# Substitutions in a helical minibinder against YfmJ

A phenylalanine on a helix near the N-terminus marked the site on YfmJ, a putative bacterial NADP-dependent oxidoreductase. The site also included tryptophans, aliphatic side chains and several charged residues.

Target sequence: MDRAGAIASFDALAAHAVEEDANCQWRIARRPVGNVEPEDFEWRVTDIPEPGEGEVLLKTLYLGLAPVMRFYMQGTARTGDAGLEIGDVIHGRGVAQVVKSRHPGWREGEIVQGQMGWQTWKVSAMTAQEKFFRMPKNGLPAALGAGVLGMTGLSAHAGFFACGDPKPEDRMVLSGAAGGVGSMVAQMAAKVVGCDVVGMAGGPEKCDFIRSLGCSEAIDYRSEDIPGRLDALRPDGIDLYFDNVGGETLEAVLERLRMHARVVLCGSISEYTRDEPFALPNYTRLRATDSVMRGFFVYNHLDRWDAVMEEMAGWITDGRLKPVQDIEQGFAAMPRALARLYHGGNVGVQCCSVRGEPEEWL

Starting 75-residue minibinder: MKEKIRNTTRKALFAVLYVALKMMKDKAEGKLEGSEEEVDADIELLQEMAKILKAMLGTEDYEEVLEEAKEELAQ

A model of the two together, with the target as the first chain:
């Protein structure tokens, strides 16, 4: 047995650990400190639950990974979702198939996306709080419901269009440009609106990748001086900044705004594993340029779901938006996949394939 | 944990632990198969995988498989 053989043994387990006659769950075992570690999670195996009146049985196909998950693991409630208590099934949106239905609104065979939790089966009353949406059979993979045709896609669209108010030829800067939200914004900015996009990513491979998405220039935040590169690439200042990172990067951008600049706070991934919050010293720079800094949260934009998903599917079909997914194989890999997200180890939208694409899609 | 999944998980854990232990032994003896950086990264990955498999199996199963791996390496 060599390195490749041992890794293959783990990957084979991860790909096949899901038994059709058991419900596997990842639960929170302790509060993380810094990045998440395997010891923060507890594996649990239970019987498959049976749906009661008004309920459905869902089998998990994919589970998404989002930066906000670390926040809930700390026990903090945010924007209508409760924080986790020790022993709870980890929060998480997923793509699932209805296997049994005693609910009048949902039929067996349908593919849905919503709050699955980190588990291989779920019984659900399909409540509004769980935010389940039907996925249409349109020739696109079910996996996209964990990314571009799901909550991450709505977040990218709402942040960029509703908050960013982008214009053709905007001098744009985009942090986290190789990530889930970032890779969508890069393409929408470059190929749908016609912005001039300088993207930030970690490492030369990711910088090449974001250039291929339409960024005119890339800044490698692992090896380059961000303030100096911004001075070189944006000598006349920044019209639009889309922020996935926060912290020192946001500080540097605020020193370099054009008149009427728009700063969109989509995420602050540098803060999610930080023990102390970053104290942003220069927010008053907005006064000098009549600029706006705006946060948003995707749950406040759900009324746009159908319209946004249709529009984004159209851009996928016509080639202006290429879905980029970093699919980890297997449910057992979920703790590693989440840890990788916080160190910027993913390219595009990160998710785990639990069962993969459905054999039948009604 | 159902018996079939437990047995499969124990087999994966044995493979991961045996190879991690062998690589650490080989590195200590100066027998590198690749750069030191590549070897260190692979050992770290295998150790992380072992911790995940431990979380799935529990401490008692983990300790049994670890002893089996140590015994096999000693042969």
């Amino acid at each position: 047995m060599d390195r490749a053989g041992a890794i293959a043994s783990f990957d084979a387990l991860a790909a096949h650990a899901v038994e059709e006659d058991a419900n596997c769950q990842w639960r929170i075992a302790r509060r993380p400190v810094g990045n998440v570690e395997p010891e923060d999670f507890e594996w649990r195996v239970t019987d498959i639950p049976e749906p009661g009146e008004g309920e459905v049985l869902l089998k998990t196909l994919y589970l998404g990974l989002a930066p906000v998950m670390r926040f809930y693991m700390q026990g903090t409630a945010r924007t209508g979702d409760a924080g986790l208590e020790i022993g709870d099934v980890i929060h998480g949106r997923g793509v699932a198939q209805v296997v049994k239905s005693r609910h009048p609104g949902w039929r067996e065979g349908e593919i849905v996306q919503g709050q699955m939790g980190w588990q291989t089966w779920k019984v659900s009353a399909m409540t509004a709080q769980e935010k389940f949406f039907r996925m249409p059979k349109n020739g696109l993979p079910a996996a996209l419901g964990a990314g571009v045709l799901g909550m991450t896609g709505l977040s990218a669209h709402a942040g960029f269009f509703a908050c960013g108010d982008p214009k053709p030829e905007d001098r744009m800067v985009l942090s986290g440009a190789a990530g889930g939200v970032g890779s969508m914004v890069a393409q929408m900015a470059a190929k749908v609106v016609g912005c001039d996009v300088v993207g930030m990513a970690g490492g030369p491979e990711k910088c090449d990748f974001i250039r291929s998405l339409g960024c005119s220039e890339a800044i490698d935040y692992r090896s380059e001086d961000i303030p100096g590169r911004l001075d070189a690439l944006r000598p006349d200042g920044i019209d639009l900044y889309f922020d996935n990172v926060g912290g020192e990067t946001l500080e540097a951008v605020l020193e370099r705004l054009r008149m009427h600049a728009r700063v969109v706070l989509c995420g602050s991934i540098s803060e999610y594993t930080r023990d102390e919050p970053f104290a942003l010293p220069n927010y008053t720079r907005l006064r000098a340029t009549d600029s706006v800094m705006r946060g948003f949260f995707v749950y406040n934009h759900l009324d746009r779901w159908d319209a946004v998903m249709e529009e984004m599917a159209g851009w996928i079909t016509d080639g202006r938006l290429k879905p980029v997914q970093d699919i980890e194989q297997g449910f057992a890999a979920m703790p590693r996949a989440l840890a990788r997200l916080y160190h910027g180890g993913n390219v595009g939208v990160q998710c785990c394939s639990v069962r993969g694409e459905p054999e039948e899609w009604l | 944990m159902k018996e079939k999944i437990r047995n499969t998980t124990r087999k994966a854990l044995f493979a991961v632990l045996y190879v991690a232990l062998k690589m650490m032994k080989d590195k200590a003896e100066g027998k590198l198969e690749g750069s030191e950086e590549e070897v260190d990264a692979d050992i770290e990955l295998l150790q992380e995988m072992a911790k995940i498999l431990k979380a799935m199996l529990g401490t008692e199963d983990y300790e049994e498989v670890l002893e089996e791996a140590k015994e096999e390496l000693a042969q």

All structures and binding outcomes described here came from computation, and none from experiment. Each mutant was built on the running best, initially the starting design, and compared with it. Substitutions always refer to the binder.

## V19W

V19W was predicted to be harmless, with no clear gain. In binder helix 1, valine lay against target M1, D2, R3 and A6. Tryptophan kept these partners and added a hydrogen bond to the target M1 backbone, suggesting room for a large ring but little reward for it. The substitution was not carried forward.

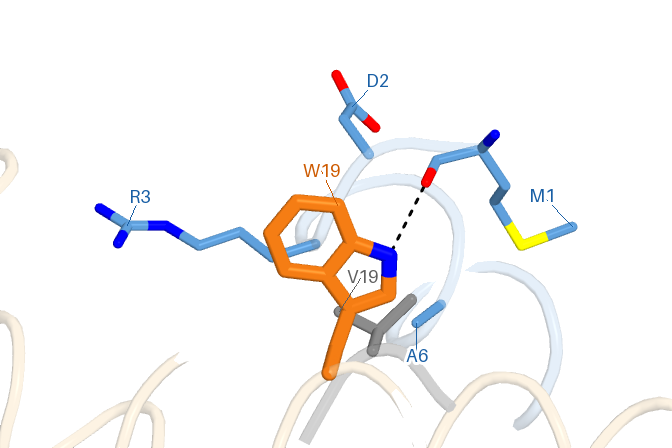
V19W beside target M1, D2, R3 and A6, with the old side chain gray, the new one orange and target residues blue. Throughout, dashed lines are the polar contacts of just the one model drawn; a bond that most other predictions lack is treated as absent in the text.

## A15S+M49F+L53R+A55L

A15S+M49F+L53R+A55L was a far poorer predicted binder. Originally, binder A15 touched target M1, while in helix 2, M49 and L53 met target F10 and A55 met target W26. The mutant could not be placed reliably. A charged arginine beside the F10 ring may have been costly, but its effect was not isolated.

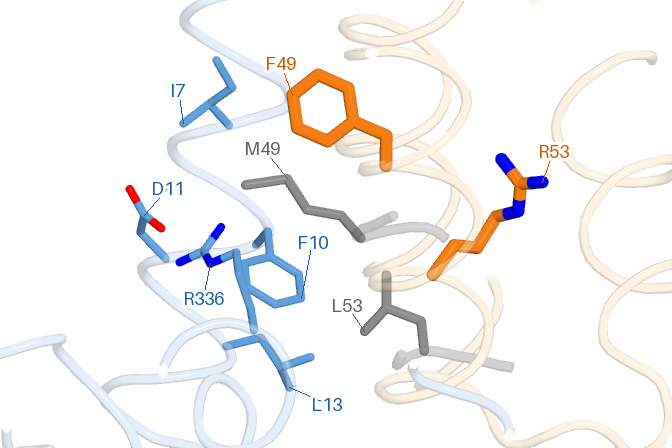
M49F+L53R overlaid on the earlier pose, near target I7, F10, L13 and R336.

## M56D

With M56D, predicted affinity decreased sharply. The helix 2 methionine had reached a nonpolar patch formed by target L13, W43 and A332, and the mutant yielded no dependable complex. Aspartate is short and costly to remove from water, so it probably suited this patch poorly.

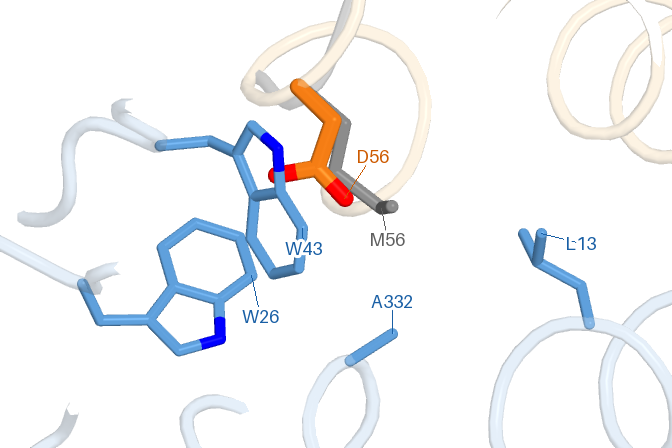
M56D overlaid on the earlier pose, near target L13, W26, W43 and A332.

## I52D

I52D was predicted to impair binding severely. One helical turn from binder M56, the isoleucine had nestled among target F10, W26 and P38. The mutant's binding geometry was uncertain, but exchanging a branched hydrocarbon for a carboxylate likely sacrificed hydrophobic contact with these rings.

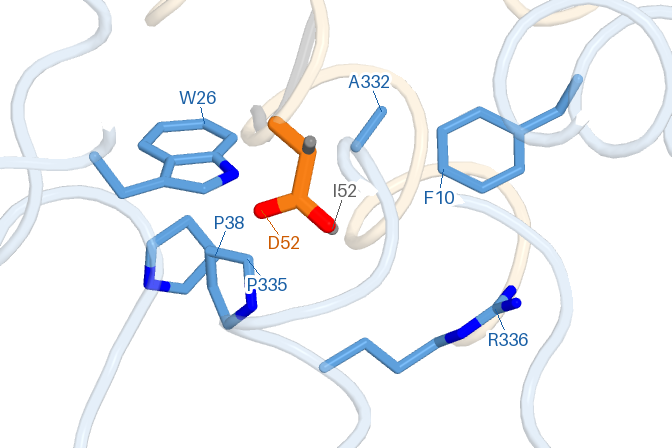
I52D overlaid on the earlier pose, near target F10, W26 and P38.

## A15I+E33Q+G34W+A55F

The predicted effect of A15I+E33Q+G34W+A55F was strongly negative. Binder A15 and A55 had faced target M1 and W26, respectively, whereas binder loop residues E33 and G34 made no lasting contact. Larger side chains may have crowded the interface, or losing glycine may have strained the loop. Without a reliable complex, the cause remained open.

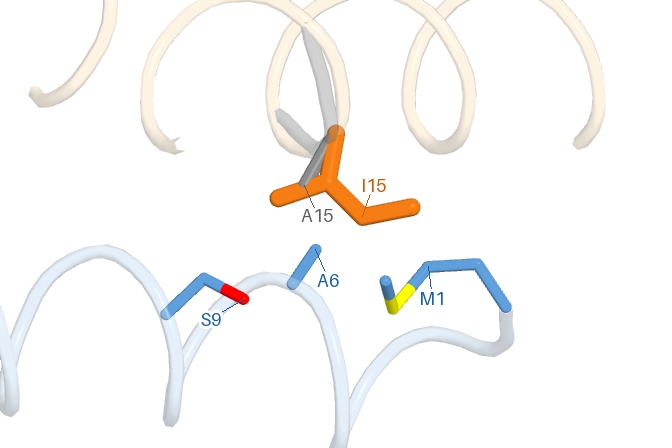
A15I overlaid on the earlier pose, near target M1, A6 and S9.

## M1V+I5K+T8K+M56V

M1V+I5K+T8K+M56V was a poorer predicted binder. Binder M1 had only grazed target W43 and V45, while I5 and T8 in helix 1 met target E19 and L13, respectively. The new contacts could not be assigned. Valine at 56 may have been too short for the patch around target W43, although the lysines could also have contributed.

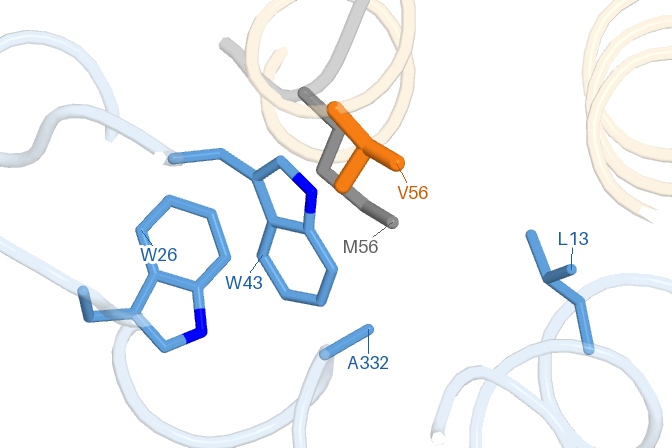
M56V beside target L13, W26, W43 and A332.

## M49N

M49N was predicted to improve binding greatly. Methionine in helix 2 had rested against target I7 and F10. Asparagine gave up I7, kept F10 and formed a hydrogen bond to target R336. Nearby, binder L45 gained contact with target R336, and binder L46 with target A6.

Position 49 thus lay where nonpolar surface met a charged group. A compact, neutral amide can accept a hydrogen bond from arginine while lying beside an aromatic ring, and it may also have let the helix settle closer. This mutant became the running best.

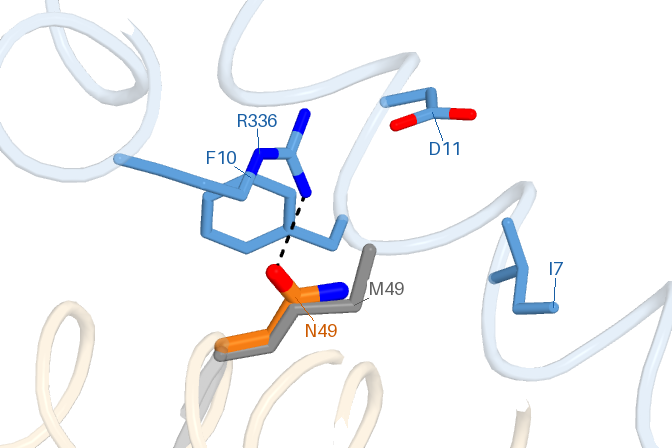
M49N beside target I7, F10, D11 and R336.

## M1H+V16Y+E38L+M56V

Predicted affinity decreased steeply with M1H+V16Y+E38L+M56V. Binder M1, V16 and E38 had made only glancing contacts, whereas M56 now lay against target V18, W26, W43 and A332. No trustworthy arrangement emerged for the mutant. Shortening M56 was again a plausible cause, as was forcing tyrosine into position 16 beside target A6 and F10.

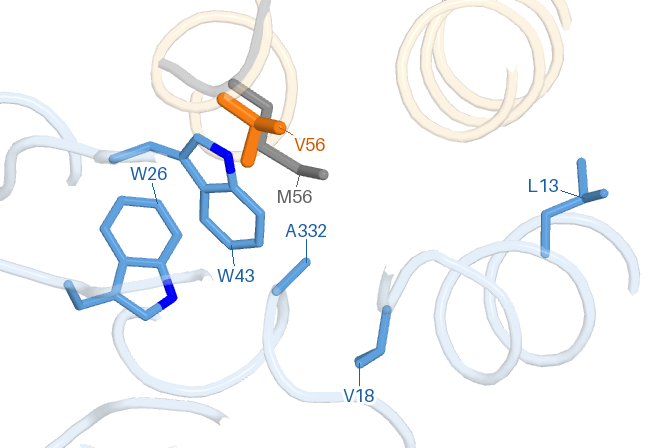
M56V beside target V18, W26, W43 and A332.

## K2H+V19I+E48D+A55Y

K2H+V19I+E48D+A55Y was predicted to be very harmful. Binder K2 had formed a salt bridge with target D21, V19 had covered the target's N-terminus, and E48 had met target P38 and R336. The largest size change put tyrosine at 55, where alanine had adjoined target W26. Crowding there was possible, but the mutant's placement was too uncertain to tell.

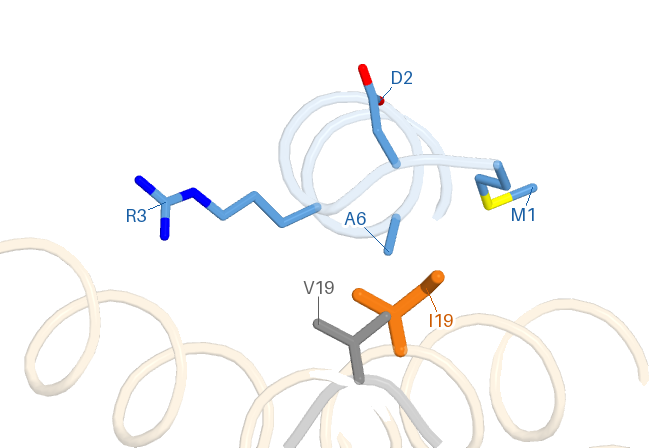
V19I beside target M1, D2, R3 and A6.

## K2S+A12V+A15E+E48T

With K2S+A12V+A15E+E48T, predicted affinity increased greatly. In helix 1, alanine at 12 had touched only target S9, whereas valine also reached F10 and L13. Glutamate at 15 kept contact with target M1, lost A6 and hydrogen-bonded to S9. Serine at 2 retained the backbone hydrogen bond to target E19 but gave up the D21 salt bridge. Threonine at 48 stayed against target R336 and lost P38.

Fuller nonpolar packing and the new hydrogen bond plausibly outweighed the losses, though no single substitution could be credited. All four joined M49N in the running best.

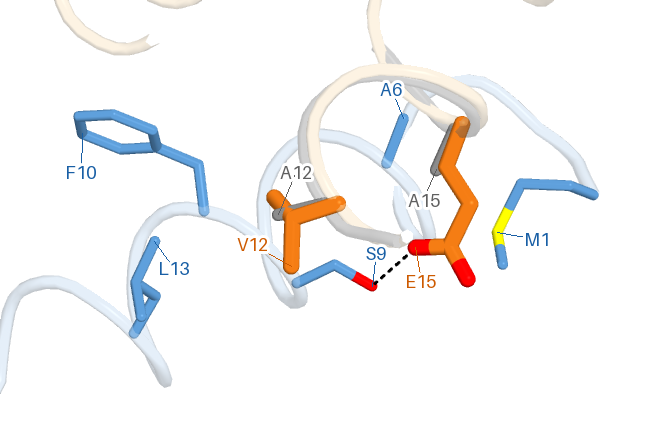
A12V+A15E beside target M1, A6, S9, F10 and L13.

## E15K+V19N+L46R+L53M

E15K+V19N+L46R+L53M was a much poorer predicted binder. The substitutions replaced the glutamate bonded to target S9, the valine over the target's N-terminus, and the leucines touching target A6 and F10. Their new contacts were unresolved. Added positive charge near target R3, or polar groups against target A6, may have been unfavorable.

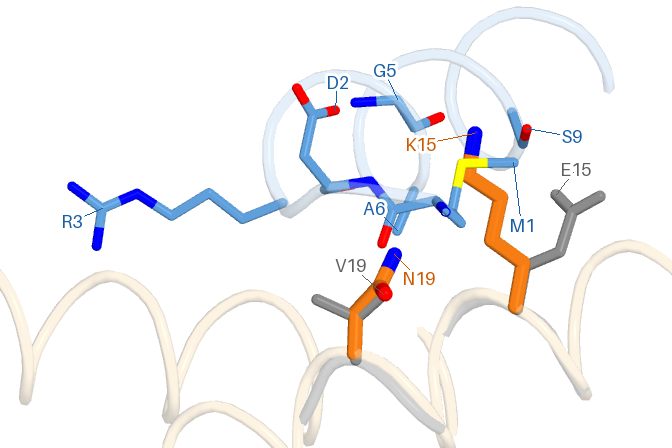
E15K+V19N overlaid on the earlier pose, near target M1, R3, A6 and S9.

## I52E

I52E had a strongly negative predicted effect. Isoleucine had still contacted target F10, W26 and P38, and with glutamate the binder found no well-defined position. The extra methylene relative to aspartate offered no rescue, supporting the inference that this ring-lined surface disfavored a carboxylate.

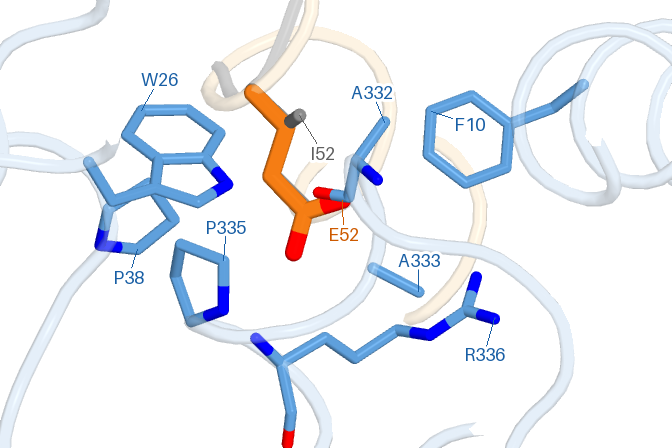
I52E overlaid on the earlier pose, near target F10, W26, P38 and R336.

## L45W

L45W was predicted to impair binding substantially. Like leucine at this helix 2 position, tryptophan contacted target I7 and R336, but neighboring binder L46 lost target A6. The bulky indole may have nudged the helix outward, although the contacts alone did not explain so large an effect.

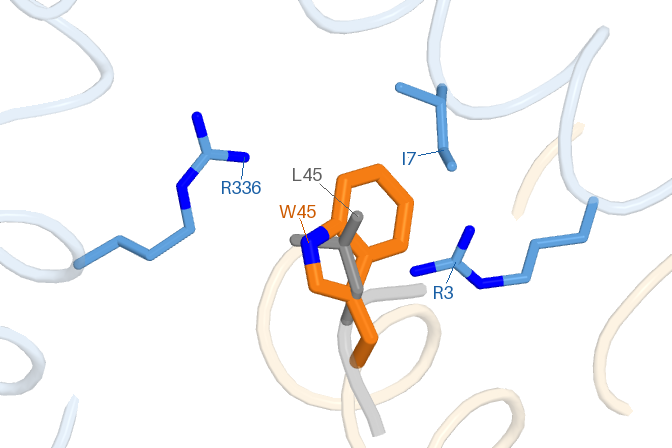
L45W beside target R3, I7 and R336.

## V19K+E33Y+N49S+I52M

For V19K+E33Y+N49S+I52M, predicted affinity decreased markedly. In the running best, binder V19 touched target R3, E33 made a backbone hydrogen bond to it, and N49 and I52 both met target F10. The mutant could not be positioned with certainty. Lysine may have repelled target R3, serine may have fallen short of target R336, and methionine may have fitted less snugly than isoleucine.

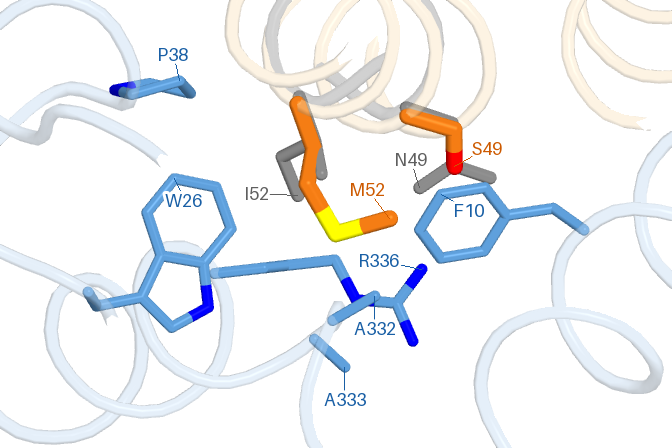
N49S+I52M overlaid on the earlier pose, near target F10, W26, P38 and R336.

## E33D

E33D left predicted affinity essentially unchanged. Both acidic residues in this binder loop made a backbone hydrogen bond to target R3, an interaction that probably depended little on side-chain length. The running best kept glutamate.

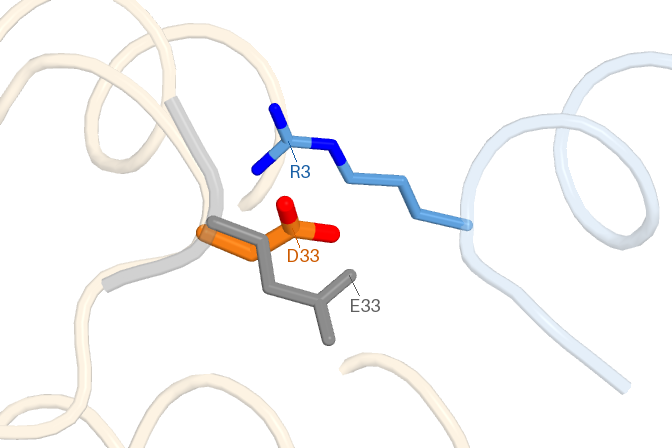
E33D beside target R3.

## V16L+L45Y+I52M+L53Y

V16L+L45Y+I52M+L53Y was predicted to be highly harmful. Binder V16 had brushed target A6, L45 had met target I7 and R336, and I52 and L53 had shared target F10. No reliable complex was obtained. The tyrosines may have overfilled the interface, consistent with L45W, but the individual effects were inseparable.

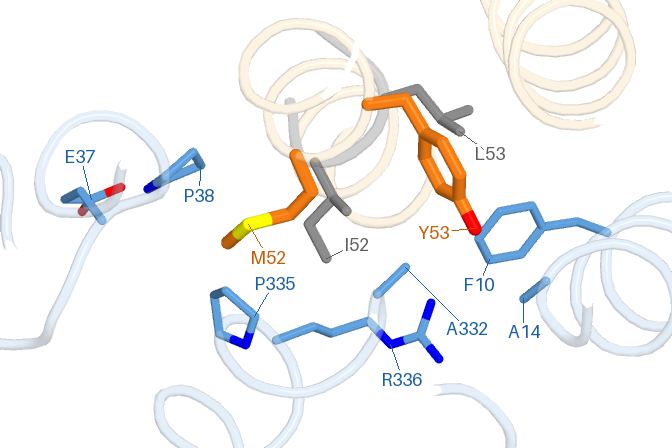
I52M+L53Y beside target F10, P38, A332 and R336.

## The complex with K2S+A12V+A15E+E48T+M49N

The best design overall carried K2S+A12V+A15E+E48T+M49N and was a far better predicted binder than the start, with a confidently modelled interface.

Final sequence: MSEKIRNTTRKVLFEVLYVALKMMKDKAEGKLEGSEEEVDADIELLQTNAKILKAMLGTEDYEEVLEEAKEELAQ

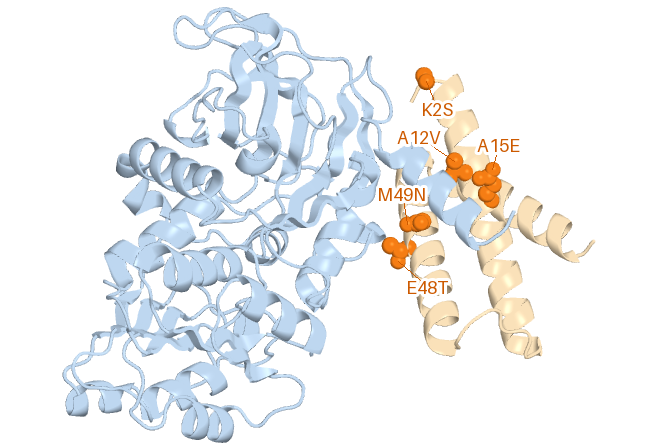
The whole final complex, with the target pale blue, the binder pale orange and side chains that differ from the start as orange spheres.

## What the predictions favored

The predictions favored aliphatic side chains around target F10, supplied by binder V12, I52 and L53, and a long nonpolar residue at 56 reaching toward target W43. Single substitutions gave the clearest support to isoleucine at 52 and methionine at 56 over acidic residues, leucine at 45 over tryptophan, and asparagine at 49, hydrogen-bonded to target R336, over methionine. Binder S2, V12, E15 and T48 were supported only as a group.

Polar contacts surrounded this core in the model: binder E15 hydrogen-bonded to target S9, while binder D42 and K51 formed salt bridges, never tested by substitution, with target R3 and E39. Position 19 tolerated tryptophan and position 33 aspartate, without clear benefit.

The predictions argued most directly against carboxylates at 52 or 56 and a bulky ring at 45. More tentatively, because the evidence came from combined substitutions, they favored keeping position 55 small beside target W26 and positions 19, 46 and 53 nonpolar.